The target was the CRISPR-associated endoribonuclease Cas2.

Target sequence: MSIEYFGLLMYDFPMQTDVEIYEYRTFRKKLIEKGYYQLQKSVYIMRSKTKEKIELAEKQLSMLAPENSSIRSIILTEEQFQKMKVLAGEVTMGEKISQNKILEF

Starting binder, a nanobody numbered sequentially along its chain: QVQLQESGGGLVQAGGSLRLSCTTSGLTSSIFIVSWFRQAPGEEREFVGAINAKRGITDYADSVKGRFTISRDNAKNTFYLQMNSLKTEDTAVYYCAANLRGGYQSLDDYDYWGQGTQVTVSS

Predicted starting complex, target first:
């Protein structure tokens, strides 16, 4: 049984101008293409059997970061990810999709 | 809209070092990525490395990692390729390229190219 890893990515992008909005949309498109899916607003997650796939994605995304953006990323083991608690509110659509994707419909 | 000019090429012995320069002009504040490609005789042009012009983050082809470094002169519109521990297989024409948007690893990602500078590494 292989250990799985989760790349947790959080961002803050300026979206005041048309150029900034275009840059955000372009970046989000790349994020999804690499296998990230939205966990909640401004928070994305990527599951992989290897750390190396997530590390490659992190490098490529850092290269494509718009000016004045802030992007943070951490790689978690499956055990660490499963310890995530919902302290308030209901489970979001992103969390439901992420949980189902992990369990393989 | 963006003009690029390489300089600093030449003949160098294996194990030596050389620094290439890419001077940019025109709409330089709009540059997103600057990269270096190289083309050996009879080969296709290949990615060497790239730098995010504003943020300074770099990425490199595996064949040059640890030996080549890309940097920017903040006071000038100039980007550098520092090549250390040169090998005869590094012999090529080196091109700098730039884009205003998009990716960074493919030839198709770049709209602006320099004319190239020859680097020859002798044994």
């Amino acid at each position: 049984m292989s250990i799985e890893y989760f790349g947790l990515l959080m961002y803050d992008f300026p979206m005041q101008t048309d150029v900034e909005i275009y840059e955000y949309r372009t970046f989000r498109k790349k994020l999804i293409e690499k296998g990230y899916y939205q966990l909640q607003k401004s928070v994305y997650i990527m599951r992989s059997k290897t750390k190396e796939k997530i590390e490659l994605a992190e490098k490529q995304l850092s290269m494509l970061a718009p000016e004045n953006s802030s992007i943070r990323s951490i790689i978690l083991t499956e055990e660490q990810f499963q310890k995530m608690k919902v302290l308030a509110g209901e489970v979001t659509m992103g969390e439901k999709i992420s949980q189902n994707k992990i369990l393989e419909f | 809209q963006v003009q690029l000019q390489e300089s600093g090429g030449g003949l160098v012995q294996a194990g030596g070092s050389l620094r290439l320069s890419c001077t940019t002009s025109g709409l330089t504040s709009s540059i997103f990525i600057v990269s270096w490609f190289r083309q050996a005789p009879g080969e296709e042009r290949e990615f060497v490395g790239a730098i995010n012009a504003k943020r300074g983050i770099t990425d490199y082809a595996d064949s040059v990692k640890g030996r080549f470094t890309i940097s920017r002169d903040n006071a000038k519109n100039t980007f550098y390729l520092q090549m250390n521990s040169l090998k005869t297989e590094d012999t090529a024409v080196y091109y700098c390229a730039a884009n205003l948007r998009g990716g960074y690893q493919s030839l198709d990602d770049y709209d602006y190219w320099g004319q190239g500078t020859q680097v020859t590494v002798s044994s």

All the structures and outcomes described here were predicted by a model, and none was measured in an experiment.

## Design 1: Gly103Leu

Gly103Leu, in the binder's CDR3 loop, seemed to diminish predicted affinity sharply. The glycine had only grazed the target's Leu64, and with leucine in its place the model could not settle on a bound arrangement. Glycine fits tight spaces and allows backbone bends that other residues resist, so leucine may have crowded the interface or strained the loop. The starting sequence remained the working design.

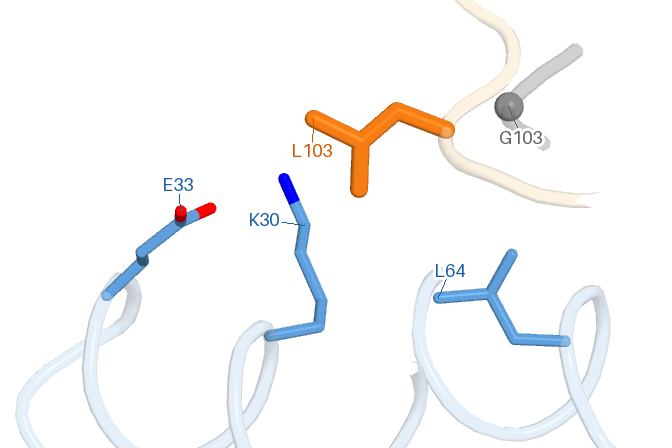
Gly103Leu, with the old residue in gray, the new side chain in orange and the target's Lys30, Glu33 and Leu64 in blue. Here and below, any dashes link polar atoms that lie close in one sampled model; the description keeps to bonds found in a majority of the models.

## Design 2: Ile57Tyr

With Ile57Tyr in CDR2, binding was expected to stay about level with the working design. Isoleucine had rested against the target's Ser62 and Met63, whereas tyrosine kept only Ser62. The binder's Arg55 also stopped leaning on target Ala65. Those contacts were apparently dispensable, or the larger ring made up for them. The change was not carried forward.

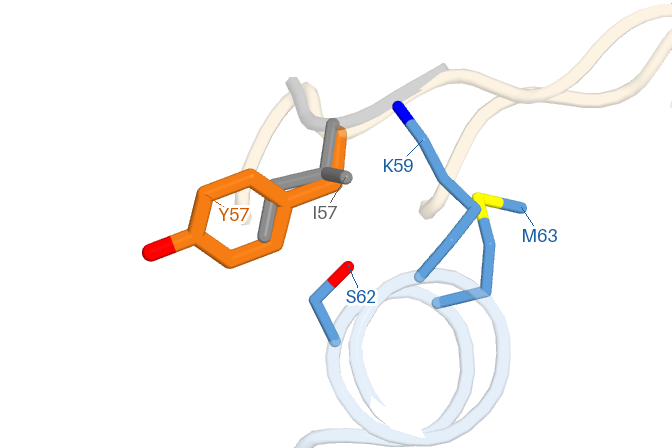
Ile57Tyr beside the target's Lys59, Ser62 and Met63.

## Design 3: Arg55Glu

Little effect on affinity was expected from Arg55Glu, a charge reversal in CDR2. Arginine had lain against Ala65 in a target loop and hydrogen-bonded to the backbone of Pro66 and Ser69. Glutamate found other partners in that loop, touching Glu67 and bonding to the backbone of Asn68. The even trade suggested that a positive charge was not essential here. The working design kept arginine.

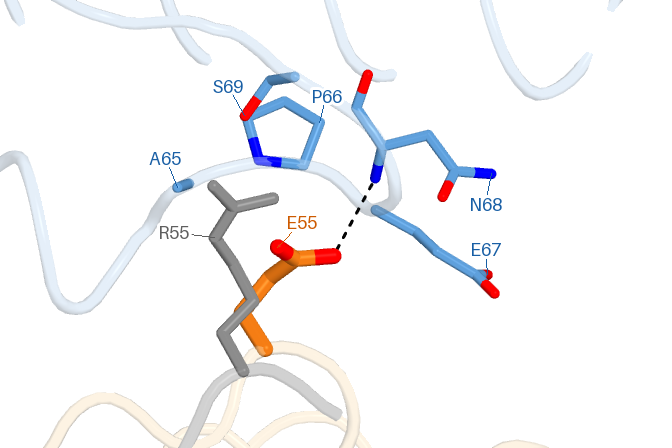
Arg55Glu with the target's residues from Ala65 to Ser69.

## Design 4: Arg101Tyr

By the model's reckoning, Arg101Tyr in CDR3 made a stronger binder than the working design. Arginine had touched only the target's Tyr22. Tyrosine kept that contact, extended to Glu23 and Thr26 on the same helix and to Pro66 in the loop, and hydrogen-bonded to the backbone of Leu64. Elsewhere in the binder, Phe32 gained contact with target Ala65, and Arg55 gained a hydrogen bond to that residue's backbone.

A rigid ring with a polar tip probably suited this spot because it could lie between separate stretches of the target while bonding to one of them. This variant became the working design.

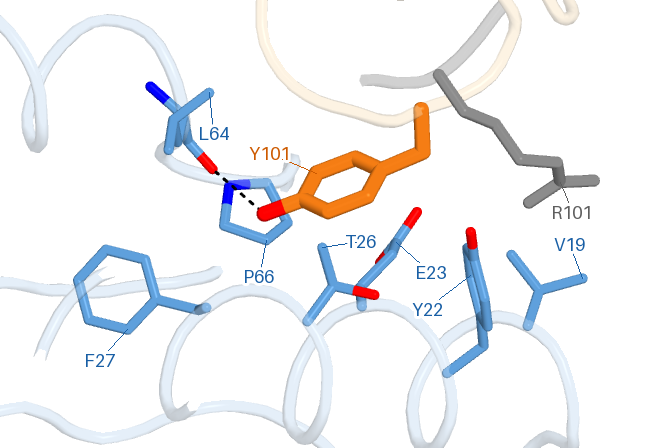
Arg101Tyr among target residues including Tyr22, Glu23, Thr26, Leu64 and Pro66.

## Design 5: Phe32Trp

Phe32Trp, in CDR1, was predicted to make binding much weaker. Phenylalanine had sat against the target's Leu64 and Ala65, but the tryptophan variant could not be placed reliably on Cas2. Both side chains are aromatic, so the likely trouble was shape: tryptophan's fused rings may have needed more room than this site offered. Phe32 stayed.

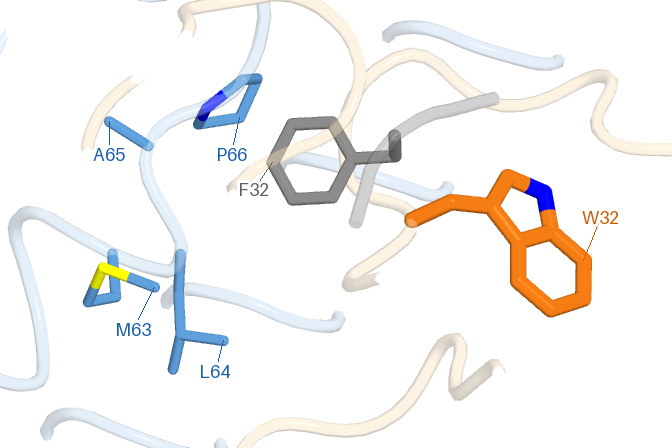
Phe32Trp next to the target's Met63, Leu64, Ala65 and Pro66.

## Design 6: Tyr104Val

Tyr104Val, in CDR3, appeared to cut modelled affinity severely. The tyrosine had covered Gln60 and Met63 on a target helix, and with valine no convincing complex emerged. Valine is hydrophobic, but it is short and branches close to the backbone, so it probably could not span the surface that the ring had reached. The change was dropped.

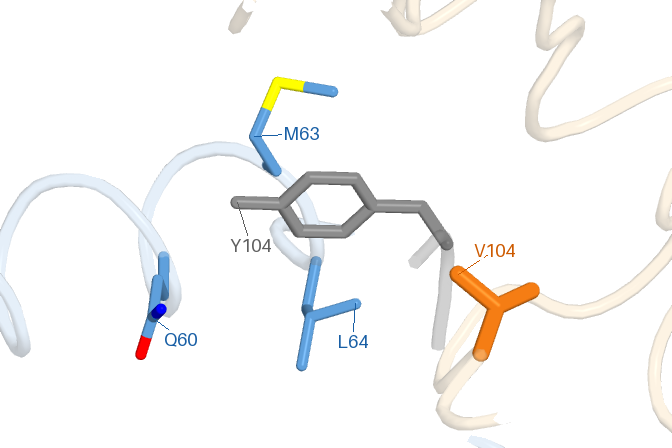
Tyr104Val, laid onto the earlier design's pose, with the target's Gln60, Met63 and Leu64.

## Design 7: Asp59Leu

With Asp59Leu in CDR2, binding was expected to fall far below that of the working design. The binder's aspartate had contacted the target's Lys59 and Met63. Leucine kept both and added Gln60, so packing alone did not explain the loss. One plausible reading was that aspartate's negative charge complemented the lysine, a benefit that extra greasy surface could not replace. Asp59 was retained.

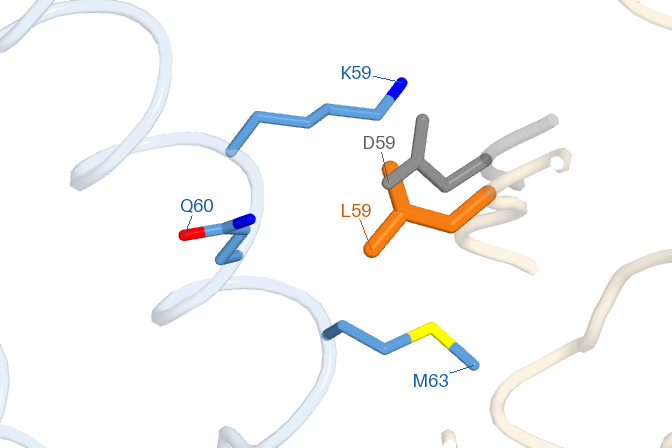
The binder's Asp59Leu change with the target's Lys59, Gln60 and Met63.

## Design 8: Phe32Tyr

The predicted effect of Phe32Tyr on affinity was detrimental. The CDR1 ring gave up its packing against the target's Leu64 and Ala65, instead touching Pro66 and hydrogen-bonding to the backbone of Ala65 and Glu67. Meanwhile, binder Arg55 lost its bond to the target's Ala65 backbone, and binder Tyr101 lost contact with target Pro66.

The new hydrogen bonds apparently did not repay the disruption around them. As with tryptophan, enlarging the side chain seemed to spoil the fit, and phenylalanine stayed.

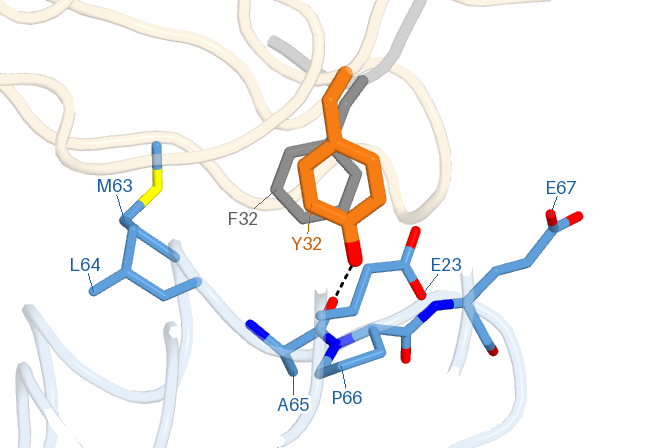
Phe32Tyr with target residues including Leu64, Ala65, Pro66 and Glu67.

## Design 9: Asp59Thr

The model judged the Asp59Thr variant a far weaker binder than the working design. Where aspartate had met the target's Lys59 and Met63, threonine left no dependable binding geometry to inspect. Threonine is polar but uncharged, and its branch sits next to the backbone. Either the lost charge or the altered shape could have mattered, and the change was set aside.

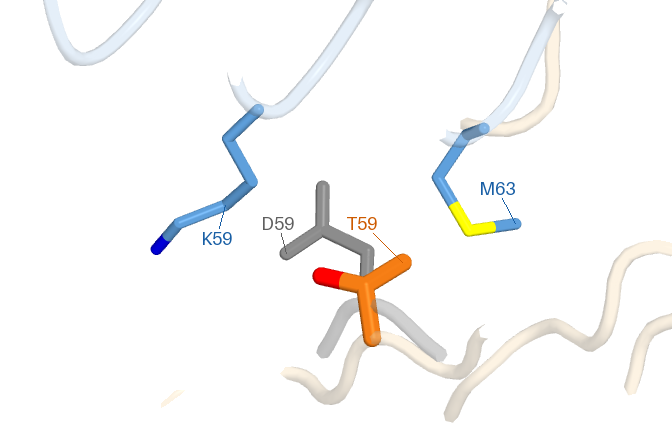
Asp59Thr near the target's Lys59 and Met63.

## Design 10: Ile33Met

Ile33Met, in CDR1, was predicted to make binding stronger. Isoleucine had only brushed the target's Met63, while methionine settled against it. An unbranched, flexible side chain can reach farther than isoleucine while remaining hydrophobic, and here it probably closed a gap beside the target's own methionine. Met33 joined Tyr101 in the working design.

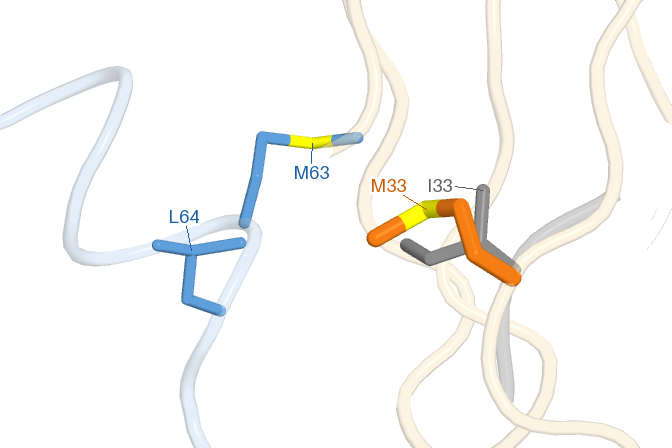
Ile33Met beside the target's Met63 and Leu64.

## Design 11: Tyr101Arg

Tyr101Arg, which restored the original CDR3 residue, seemed to lower computed affinity. In the working design, tyrosine touched the target's Tyr22, Glu23, Thr26, Leu64 and Pro66 and bonded to the Leu64 backbone. Arginine retained only Tyr22. The binder's Phe32 also lost target Ala65, and its Arg55 lost hydrogen bonds to the Ala65 backbone and to Ser69.

A new contact between binder Tyr104 and target Leu64 was evidently too little compensation. Tyrosine's predicted advantage thus held with Met33 present, and it was kept.

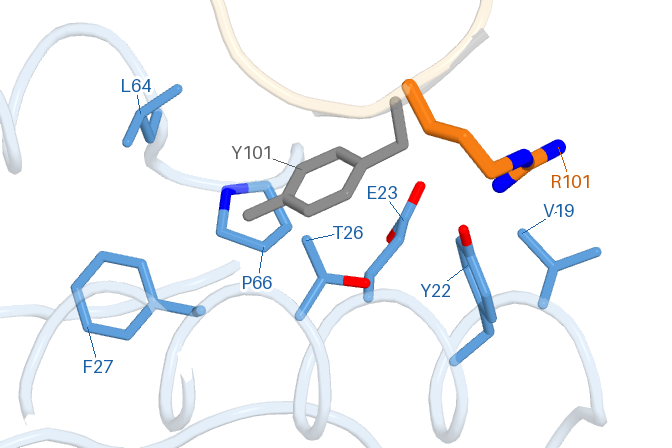
Tyr101Arg among target residues including Tyr22, Glu23, Thr26, Leu64 and Pro66.

## Design 12: Ala50Val

Once Ala50Val was introduced in CDR2, binding was expected to drop steeply relative to the working design. Alanine had made glancing contact with the target's Met63, and the valine variant found no credible position on the target. The added methyl groups may have crowded Met63 or nearby binder side chains, since a light contact need not mean there is space to fill. Ala50 remained.

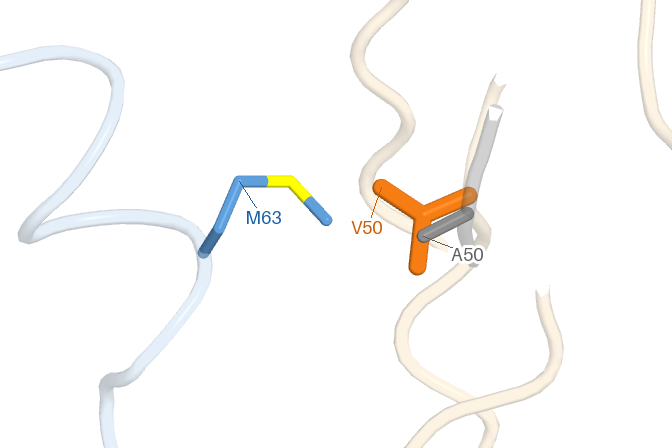
Ala50Val with the target's Met63.

## Design 13: Asp59Pro

The computed effect of Asp59Pro on affinity was strongly detrimental. The model could no longer position the binder with confidence, leaving nothing to compare with aspartate's contacts to target Lys59 and Met63. Proline removes the charge, restricts the backbone and lacks an amide hydrogen. It may therefore also have disturbed the neighbouring binder residue Thr58, whose backbone bonded to target Lys59. The change was discarded.

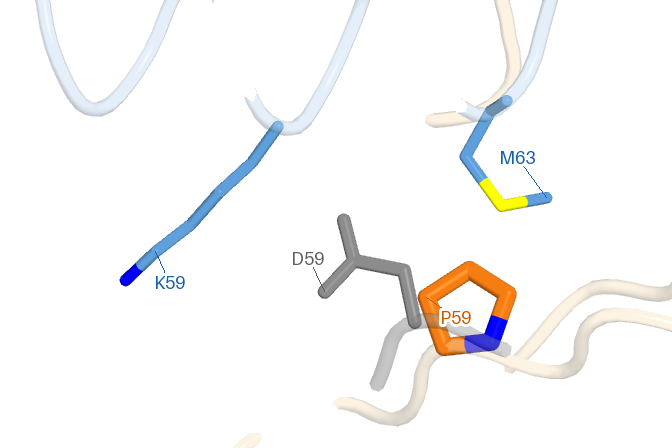
Asp59Pro beside the target's Lys59 and Met63.

## Design 14: Tyr101Lys

By the model's estimate, Tyr101Lys gave a weaker binder than the working design. Lysine touched the target's Tyr22 but lost Glu23, Thr26, Leu64 and Pro66, along with the backbone hydrogen bond. Binder Arg55 also lost its bond to the target's Ala65 backbone. Even with acidic Glu23 nearby on the target, a flexible, positive chain seemed a poor substitute for the ring. Tyrosine stayed.

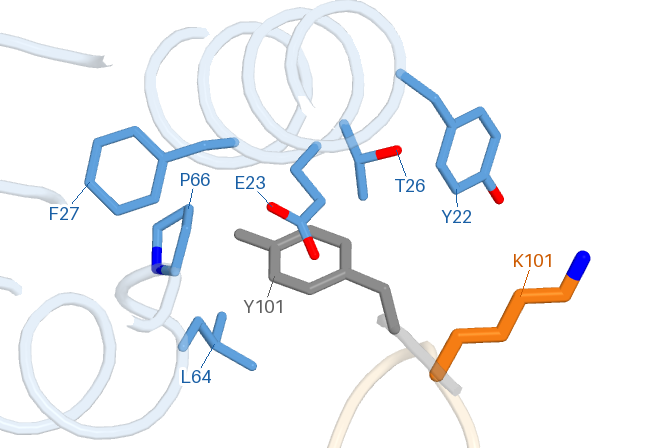
Tyr101Lys with the target's Tyr22, Glu23, Thr26, Phe27, Leu64 and Pro66.

## Design 15: Tyr104Phe

According to the prediction, Tyr104Phe would weaken binding. Phenylalanine lay against the target's Gln60 and Met63 just as tyrosine had, so the contacts did not explain the difference. The predicted loss was milder than with valine, suggesting that the ring did part of the work at this CDR3 position and the hydroxyl added something further. The working design kept Tyr104.

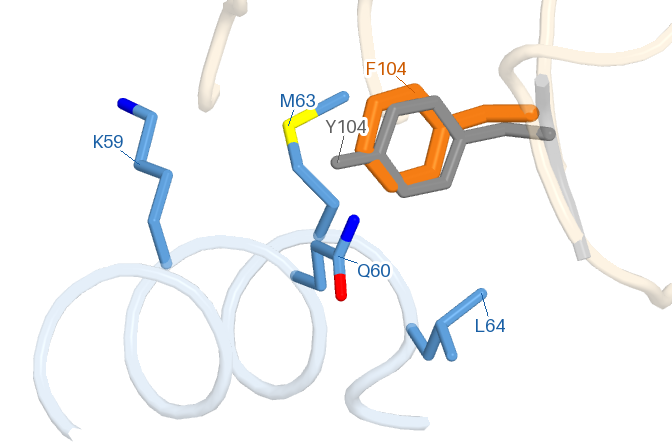
Tyr104Phe next to the target's Lys59, Gln60, Met63 and Leu64.

## Design 16: Tyr101Met

Tyr101Met appeared to reduce predicted affinity. Of tyrosine's partners on the target, methionine held only Tyr22. The rest of the binder responded as it had to arginine: Tyr104 gained target Leu64, Phe32 lost target Ala65, and Arg55 lost its bonds to the target's Ala65 backbone and Ser69. Because a neutral chain behaved like the charged ones, shape looked more important here than charge. The change was not kept.

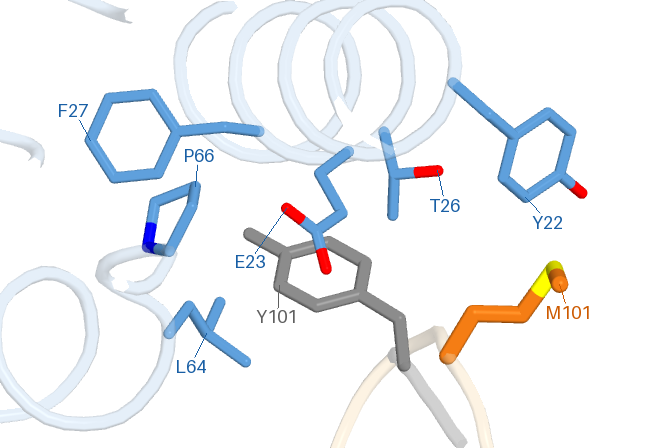
Tyr101Met among target residues including Tyr22, Thr26, Leu64 and Pro66.

## Design 17: Tyr101His

With Tyr101His, binding was expected to decrease relative to the working design. Histidine also reached only the target's Tyr22. Again binder Phe32 lost target Ala65, and binder Arg55 lost its bonds to that residue's backbone and to target Ser69. Histidine is aromatic and can form hydrogen bonds, but it was probably too short to bridge from the Tyr22 helix to Leu64. The working design was unchanged.

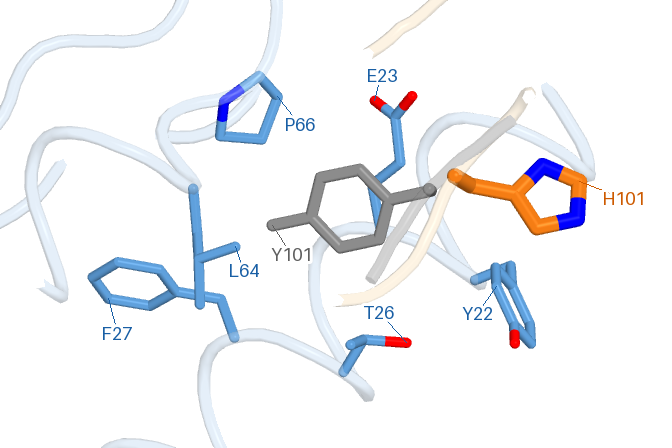
Tyr101His beside target residues including Tyr22, Glu23, Leu64 and Pro66.

## Design 18: Tyr101Phe

The modelled effect of Tyr101Phe on affinity was unfavourable. Phenylalanine preserved the contacts with the target's Tyr22, Glu23, Thr26 and Pro66, but neither touched Leu64 nor bonded to its backbone. Since the side chains differ only by a hydroxyl, this comparison suggested a division of labour, with the ring supplying broad packing and the hydroxyl tying it to Leu64. Tyr101 was retained.

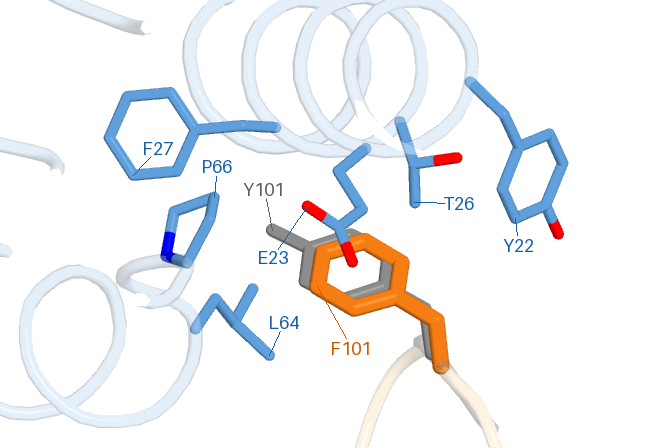
Tyr101Phe with the target's Tyr22, Glu23, Thr26, Phe27, Leu64 and Pro66.

## Design 19: Asp59Ser

The model rated the Asp59Ser variant a weaker binder than the working design. Serine stayed in touch with the target's Met63 but lost Lys59. The predicted penalty was smaller than for leucine, threonine or proline, perhaps because a small, unbranched polar residue still fitted this part of CDR2. Every replacement had removed the negative charge, consistent with a useful attraction to the target's lysine. Aspartate stayed.

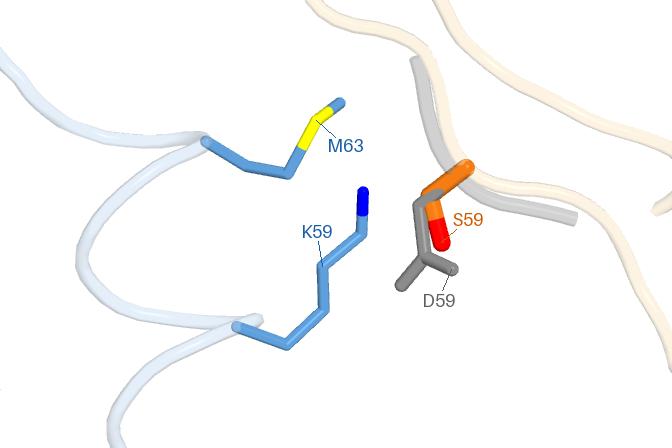
Asp59Ser near the target's Lys59 and Met63.

## The final design

The best design overall was design 10, which carried Arg101Tyr and Ile33Met. It was predicted to bind far better than the starting nanobody, although confidence in its modelled interface was moderate.

Final sequence: QVQLQESGGGLVQAGGSLRLSCTTSGLTSSIFMVSWFRQAPGEEREFVGAINAKRGITDYADSVKGRFTISRDNAKNTFYLQMNSLKTEDTAVYYCAANLYGGYQSLDDYDYWGQGTQVTVSS

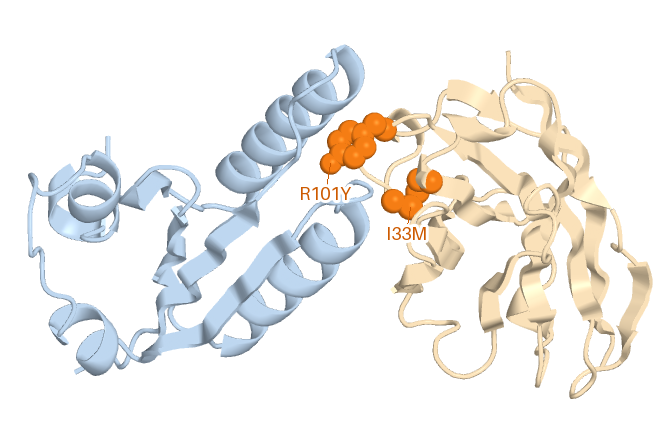
The whole final complex, with Cas2 in pale blue, the binder in pale orange and the side chains introduced by Ile33Met and Arg101Tyr as orange spheres.

## What Cas2 wants from a binder

The predictions favoured a close hydrophobic fit around the target's Met63 and Leu64. On the binder, that meant phenylalanine at 32, a flexible methionine at 33, a small alanine at 50 and tyrosine at 104. At binder position 101 they favoured tyrosine over every alternative tried, apparently because it combined packing along the target's Tyr22 helix with a hydrogen bond to the Leu64 backbone.

Polar contacts surrounded this core. Aspartate was preferred at binder position 59, beside the target's Lys59. The binder's Asn52 bonded to the backbone of target Met63 and Ala65, its Thr58 to target Lys59 and its Gln105 to target Gln60, though these binder residues were never varied. Binder positions 55 and 57 looked more forgiving, each tolerating the substitution tried.

The predictions argued against adding bulk at binder positions 32, 50 and 103, replacing Asp59, or removing the ring or hydroxyl from Tyr101 or Tyr104. They favoured side chains that reached more of the target while leaving the neighbouring contacts intact.